Side-chain replacements in a minibinder for a DUF4304 protein

The starting design is a 94-residue minibinder that rests helix 1, helix 2 and the loop between them against a DUF4304 domain-containing protein from a Paracoccaceae bacterium. All structures and outcomes here come from prediction, and real binding may differ.

Target sequence: MTHKEHRQAMETALKSILVPDLRARGFRGSFPHFRRQTDDRVDFLSIQFKRSGGSFCVEIGQTGPDGLTEGPFRDRPVAKLDVTYLKDRLRLGSRPHEGISDHWYVFGPASYDPPAPMSDHDAIARDVVGHVAIDGEAWWDTHARTL

Starting design: MERDVEFLEDAVARLRRQDDDYDEDMQVVILQFILMLRYALRVSRDRRVRRRVRRMLRRFREAKRRKRPIREADVEEALRLLRRVAAEERRRAQ

Here is the predicted structure of the unmutated complex.
């Protein structure tokens, strides 16, 4: 499988496994940007694929109920915000207490690599679901108290 | 304007810590530059600064339209211009 075929299979797995779980948790929006509005806050999740292929990251963020209150995007409506506008983010799978803020889910070859056999893209998507359920929800709940 | 420049500098610093393959993050940073360069063009009274700001604004708009990354040299030049305009604005407010 080429890097493009791996990318398509990974997107399919995320859309079939992760996105329904996000919907069940109350998230709205469309791949790759999701938001969950409550009276007290807005929770954000975004998926970003590496341009060279073979990996993606998942970043989460949060604002108050009215979105951003400072910076160049302070007038941007909440409906038009996503994680990429936010300063304060957590990358799922990272270890910030150890000073490690970066993490990538690896699912296949990059564009400069030879083709590789099919990965278990569904298992990777299920790993993301698990990280959302534990680390993501804990971060959103704890982070809201400091807003 | 100074707080907005600081916000932009933080965004650039975050992008530099990450892999340069963050196309969506890069596009939002480019948009952030466009918004601030437009403001700088409205408020600067220095003709040479305004000309340089206008040239930078065109480059960032082109990069956004083409969904292409911005050169590091252009990031640095735009930041220098924005800091200069912020200082100009502060002096007028005193």

The binder's F7, V28, L31, Q32 and L35 pack around the target's P72 and F73, while its D4, D10, D19 and D25 pair with the target's R74, K87, K50 and R89, respectively. Each mutant is built on the running best and compared with it.

Mutant 1 has R to K at position 14 and L to A at position 31. R14 lies against the similarly charged target R89, and L31 packs on target F73. What is the predicted verdict on binding?

Result: Unfavorable, with far weaker binding. No reliable pose emerges. Shortening the side chain beside F73 may cost packing, but neither replacement is tested alone.

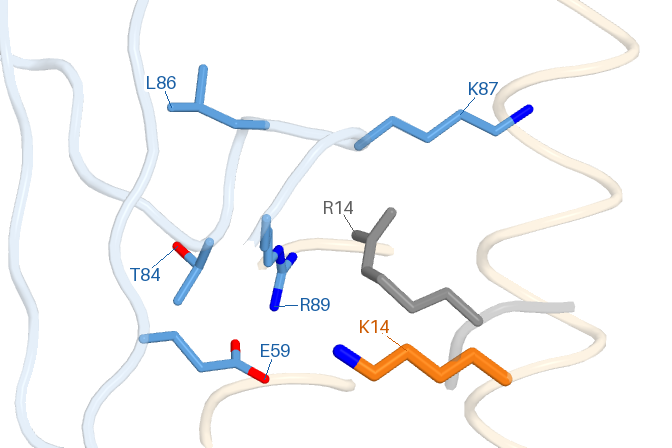
R to K at position 14 near target K87 and R89, with the old side chain gray, the new one orange and target residues blue. Dashes in these pictures mark polar contacts in a single prediction; the text goes by what most predictions agree on, which may be fewer bonds.

Mutant 2 has Q to D at position 18 and D to E at position 25. Loop residue Q18 hydrogen-bonds to target R91, and D25 pairs with target R89 near the acidic E59. Does predicted binding go down?

Result: No, it stays about level. E25 keeps the salt bridge, which probably preserves this site, while D18 makes no lasting contact.

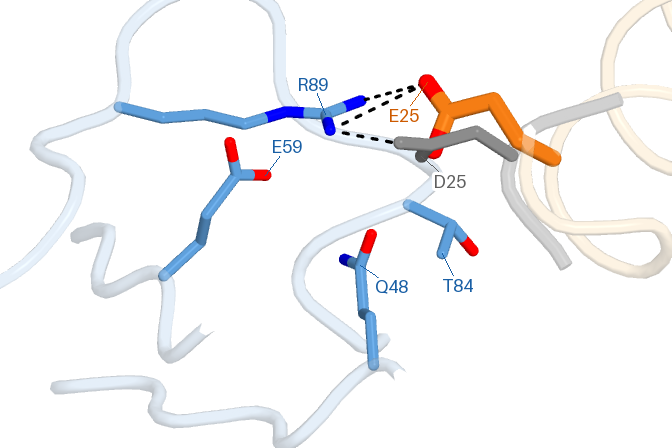
D to E at position 25, with target Q48, E59, T84 and R89.

Mutant 3 has R to F at position 14, beside target R89, and I to V at position 70, in a loop off the interface. Would the modelled complex be more or less stable?

Result: Less stable. The pose is uncertain, so contacts cannot explain the loss.

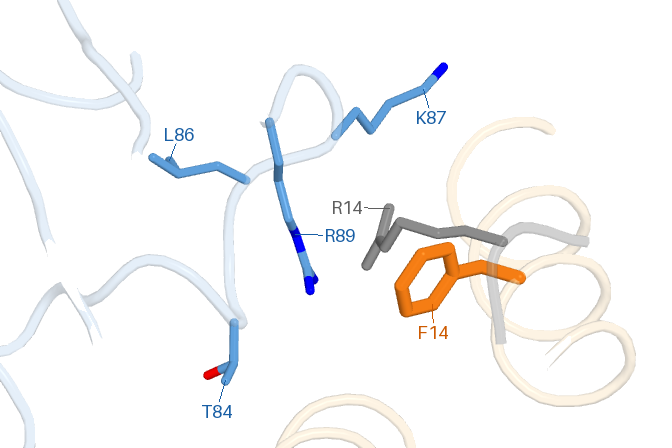
R to F at position 14, with target T84, K87 and R89.

Mutant 4 has D to M at position 4, D to Q at position 25 and P to L at position 69. D4 and D25 pair with target R74 and R89; P69 has no regular partner. Is predicted binding preserved, improved or reduced?

Result: Greatly reduced, with no dependable pose. Removing acids that face arginines is a plausible cause.

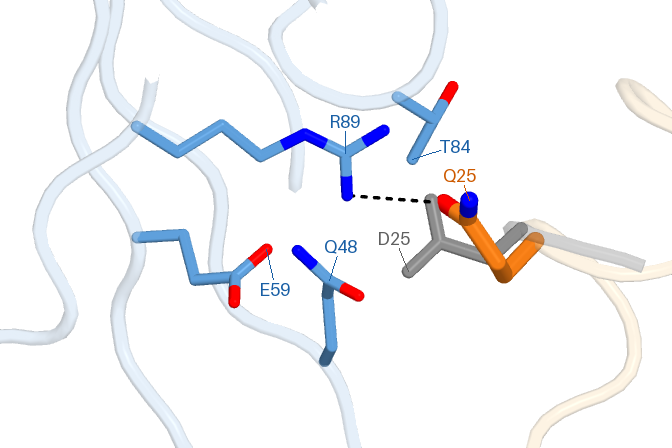
D to Q at position 25, with target Q48, E59 and R89.

Mutant 5 has F to W at position 7 and Y to D at position 39. F7, in helix 1, packs on target E70, G71, P72 and K87; Y39 makes no sustained contact. Could these replacements weaken the interaction?

Result: Unlikely; they are predicted to strengthen it, and this becomes the running best. W7 keeps those partners and reaches target L68. The larger ring probably fills the site better, though D39, still out of contact, could contribute indirectly.

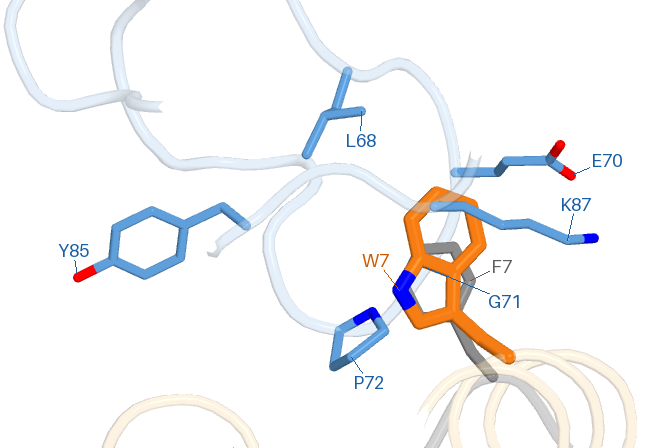
F to W at position 7, with target L68, G71, P72 and K87.

Mutant 6 has R to F at position 14 and D to P at position 19. R14 rests on target R89, while D19 pairs with target K50 and hydrogen-bonds through its backbone to target D102. What is the computed verdict?

Result: Unfavorable, with weaker binding. F14 packs on R89, but P19 loses those links. Proline has neither a charge nor a backbone NH, which may matter in this loop arrangement.

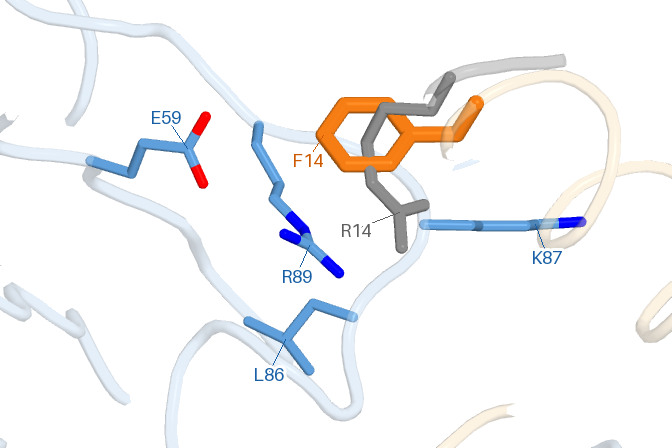
R to F at position 14, with target E59, K87 and R89.

Mutant 7 has D to A at position 21 and D to H at position 25. D21 hydrogen-bonds to target R51 and S52, and D25 pairs with target R89. Is binding expected to fall?

Result: No, it holds roughly level. A21 only grazes R51, but H25 hydrogen-bonds to target E59 and packs on T84 and R89, perhaps offsetting the lost bonds.

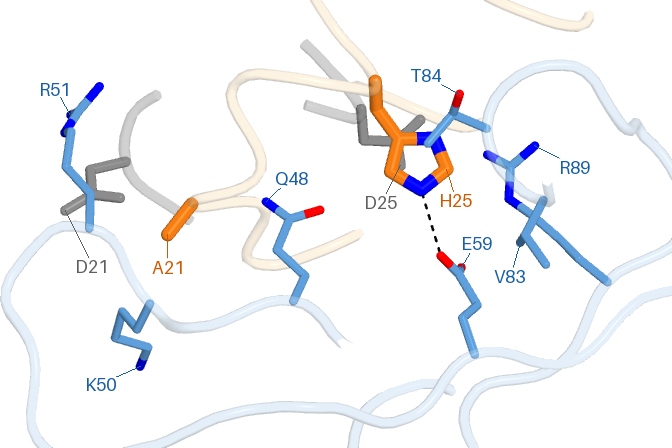
D to A at position 21 and D to H at position 25, with target R51, E59, T84 and R89.

Mutant 8 has R to F at position 14, L to E at position 31 and Q to G at position 32. R14 meets target R89; in helix 2, L31 and Q32 lie on target F73, with Q32 also on P72. Is the predicted complex more or less stable?

Result: More stable, and the running best gains all three replacements. F14 packs on R89 without charge repulsion, and E31 still lies on F73. Tiny G32 may make room, since the binder's W7 now reaches F73. F14 also appears in weaker mutants, so the credit belongs to the combination.

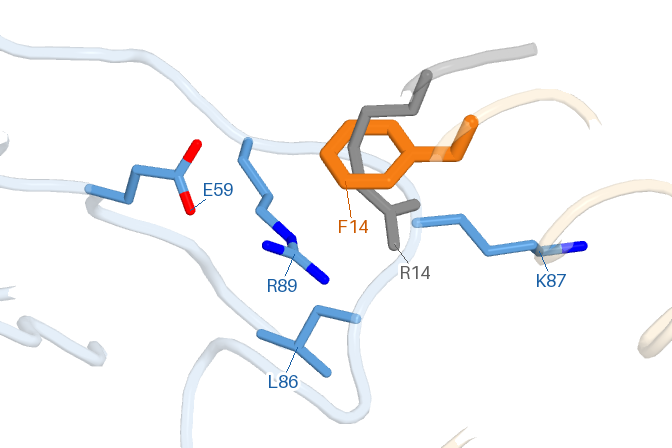
R to F at position 14, with target L86, K87 and R89.

Mutant 9 has L to A at position 8, D to N at position 21 and E to L at position 24. L8 brushes target P72, D21 hydrogen-bonds to the target backbone at R51 and S52, and E24 to target H33. Is modelled binding preserved, improved or reduced?

Result: Preserved. A8 loses touch, N21 skims target Q48 and W104, and L24 skims Q48 and T84. The contacts do not explain why losing hydrogen bonds costs so little.

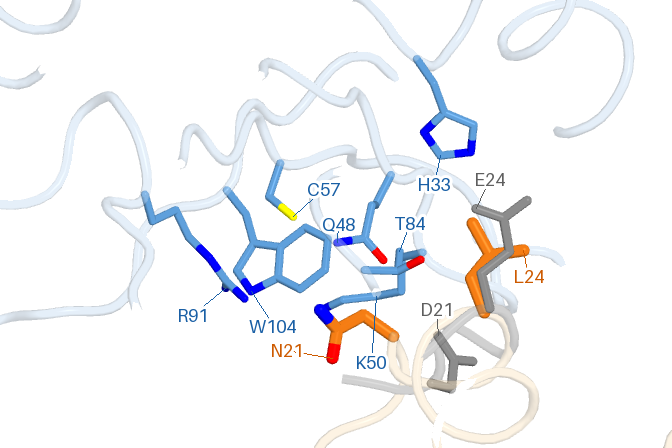
D to N at position 21 and E to L at position 24, with target H33, Q48, T84 and W104.

Mutant 10 has D to L at position 21 and D to E at position 25. D21 bonds to the backbone of target R51 and S52, and D25 to target R89. Could this weaken binding?

Result: Unlikely; stronger binding is predicted, making this the running best. L21 packs on target Q48 and W104. The longer E25 keeps R89, hydrogen-bonds to Q48 and packs on target T84. Since E25 brings no net gain in mutant 2, nonpolar packing by L21, alone or with E25, probably matters.

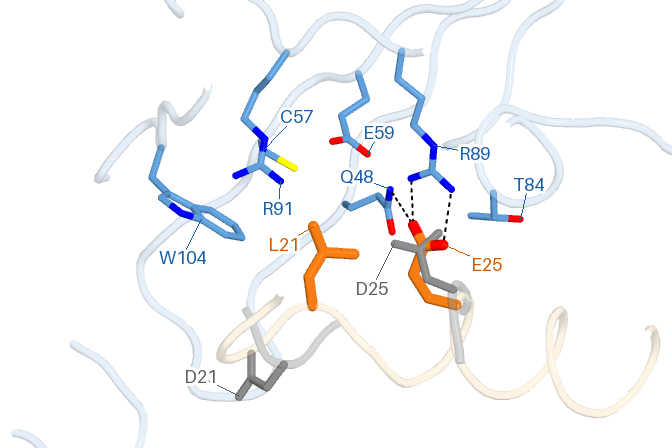
D to L at position 21 and D to E at position 25, with target Q48, T84, R89 and W104.

Mutant 11 has Q to E at position 18 and L to I at position 21. Q18 hydrogen-bonds to target R91, and L21 packs on target Q48 and W104. What verdict is expected?

Result: Indifferent, with no real change. I21 retains W104. E18 forms a salt bridge with R91 but approaches the acidic target D102, so attraction and repulsion may cancel.

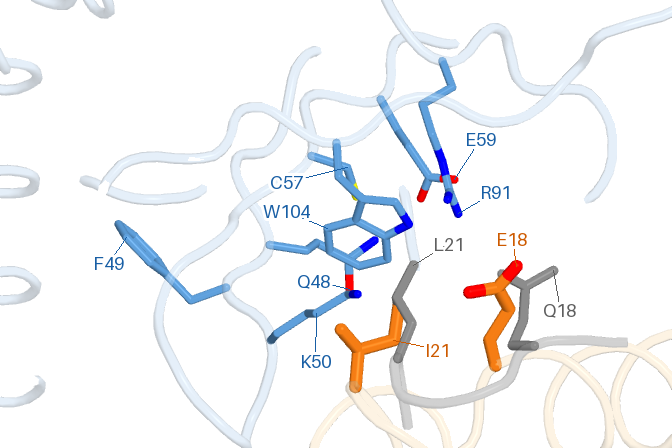
Q to E at position 18 and L to I at position 21, with target Q48, R91 and W104.

Mutant 12 has W to V at position 7, L to T at position 21 and E to S at position 25. W7 covers target G71 to F73 and K87, L21 meets target Q48 and W104, and E25 engages target Q48, T84 and R89. Does computed binding drop?

Result: Yes, steeply. V7 reaches only target E70 and G71, T21 loses contact, and S25 just hydrogen-bonds to R89. The smaller side chains probably leave these sites underfilled.

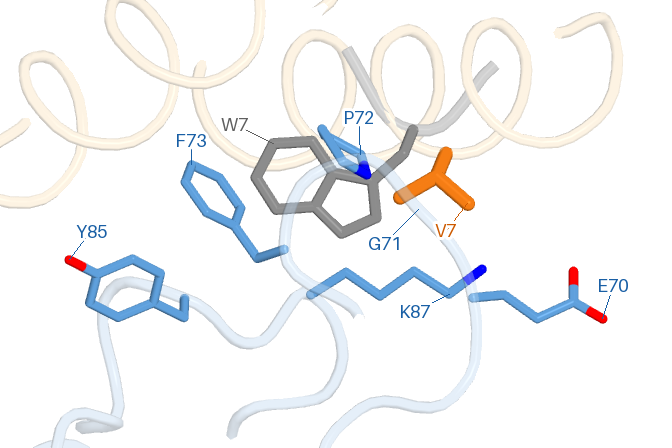
W to V at position 7, with target G71, P72, F73 and K87.

Mutant 13 has E to D at position 24 and G to S at position 32. E24 hydrogen-bonds to target H33 and packs on T84; G32 lightly touches target P72 and F73. Would the complex be more or less stable?

Result: Less stable, by prediction. D24 loses its partners, apparently too short to reach them, while S32 packs on F73 and may crowd it. Either could be responsible.

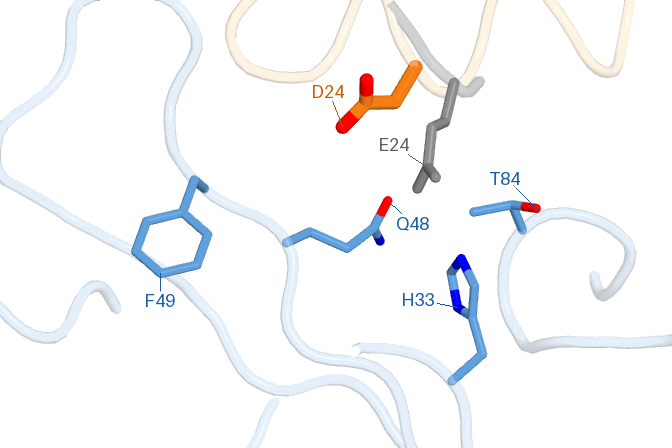
E to D at position 24, with target H33, Q48 and T84.

Mutant 14 has R to G at position 3 and D to P at position 19. R3 grazes target E70, and D19 by now has no lasting partner. Is predicted binding preserved, improved or reduced?

Result: Improved, giving a new running best. G3 makes no steady contact and P19 brushes target R51, while the binder's D20 gains target W104 and its L21 gains target C57. Unlike in mutant 6, proline displaces no salt bridge and may settle the loop, although G3 could also contribute.

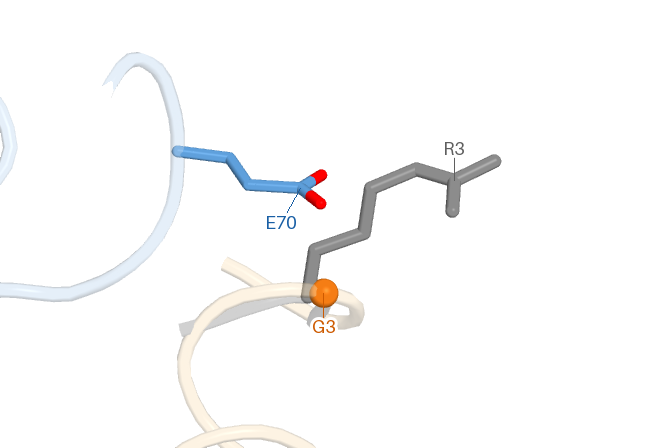
R to G at position 3, with target E70.

Mutant 15 has Q to D at position 18 and Y to G at position 22. Q18 bonds to target R91, and Y22 only skims target R51. Could these weaken the interaction?

Result: Unlikely; it is expected to stay similar. D18 pairs with R91 but sits near the like-charged target D102. G22 still skims R51, suggesting the ring adds little.

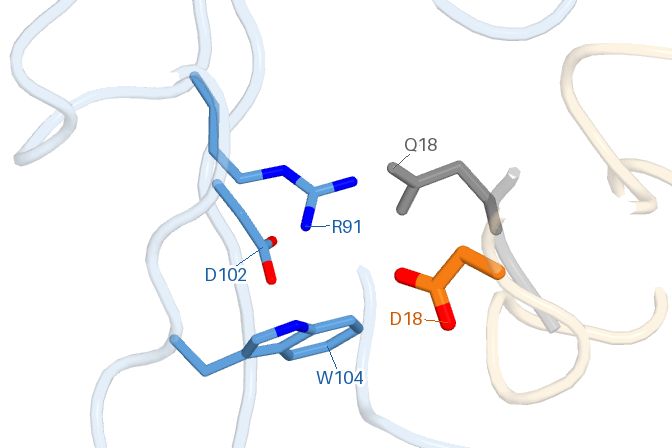
Q to D at position 18, with target R91, D102 and W104.

Mutant 16 has L to A at position 8 and R to L at position 68. Neither old residue consistently touches the target. What is the modelled verdict?

Result: Indifferent. Both new side chains also stay clear of the target, which probably explains the tolerance.

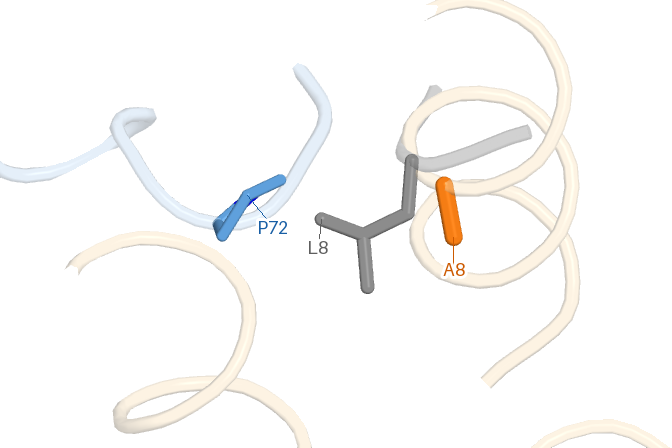
L to A at position 8, with target P72.

Mutant 17 has D to A at position 10 and Q to D at position 18. D10, in helix 1, forms a salt bridge with target K87, and Q18 bonds to target R91. Does predicted binding go down?

Result: Yes, it does. A10 hardly reaches K87, while D18 again pairs with R91. Because mutants 2 and 15 tolerate D18, the lost K87 bridge is the likelier cause.

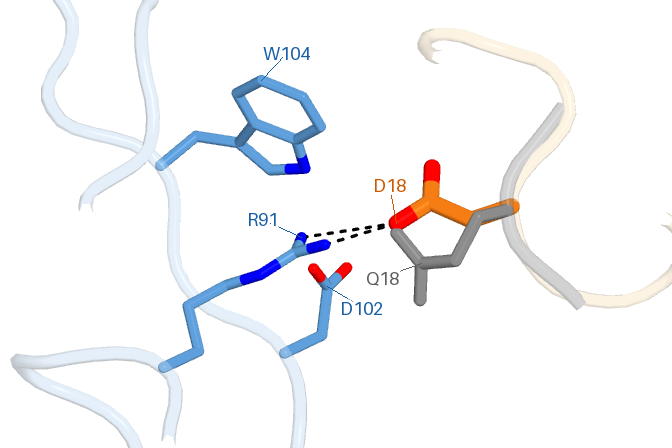
Q to D at position 18, with target R91 and D102.

Mutant 18 has Q to E at position 18 and E to P at position 25. Q18 bonds to target R91; E25, in helix 2, engages target Q48, T84 and R89. Is the computed complex more or less stable?

Result: Far less stable. E18 pairs with R91 as in mutant 11, where it is tolerated, so suspicion falls on P25. It loses R89, only brushes Q48 and T84, and may distort the helix.

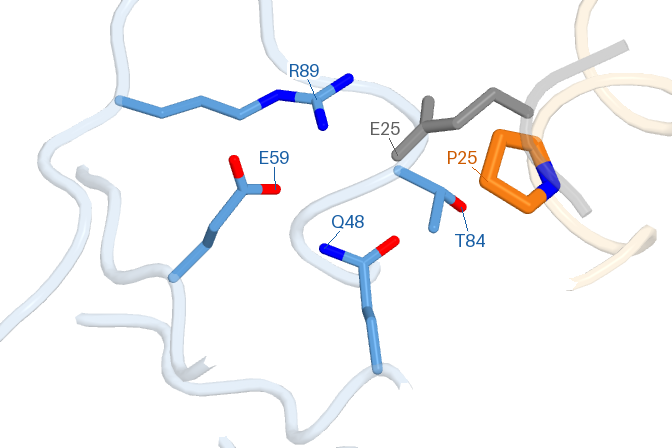
E to P at position 25, with target Q48, T84 and R89.

The overall best is mutant 14, which also carries the replacements of mutants 5, 8 and 10. It has a confidently modelled interface and is predicted to bind far better than the start.

Final design: MEGDVEWLEDAVAFLRRQPDLYDEEMQVVIEGFILMLRDALRVSRDRRVRRRVRRMLRRFREAKRRKRPIREADVEEALRLLRRVAAEERRRAQ

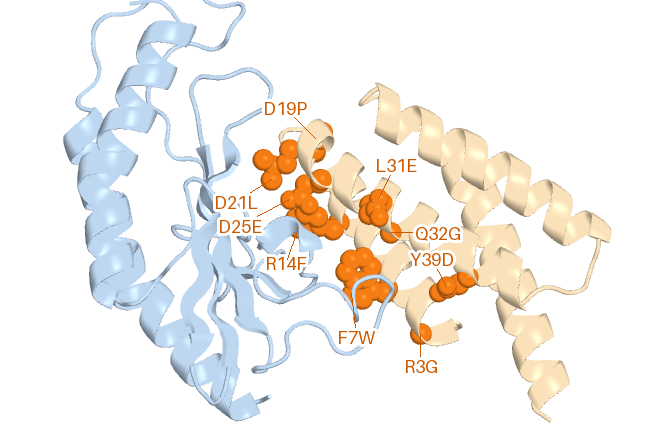
The final complex, with the target pale blue, the binder pale orange and side chains that differ from the start as orange spheres.

For this target, the predictions favor a large aromatic at binder position 7, against target P72, F73 and K87, and a nonpolar L or I at position 21, against target W104. They favor an acid at position 10 for target K87 and glutamate at position 25 for target Q48 and R89, though histidine is tolerated there in one combination. The binder's D4, facing target R74, and E24, facing target H33, are also worth keeping, on less direct evidence.

The binder's V28 and L35 provide untested nonpolar cover for target F73. F14, E31 and G32 are favored as a set, and P19 only in the later loop setting. Binder positions 8, 18, 22 and 68 appear tolerant. The predictions argue against proline at position 25, removing the acid at position 10, and shrinking the side chains at positions 7, 21 and 25 together.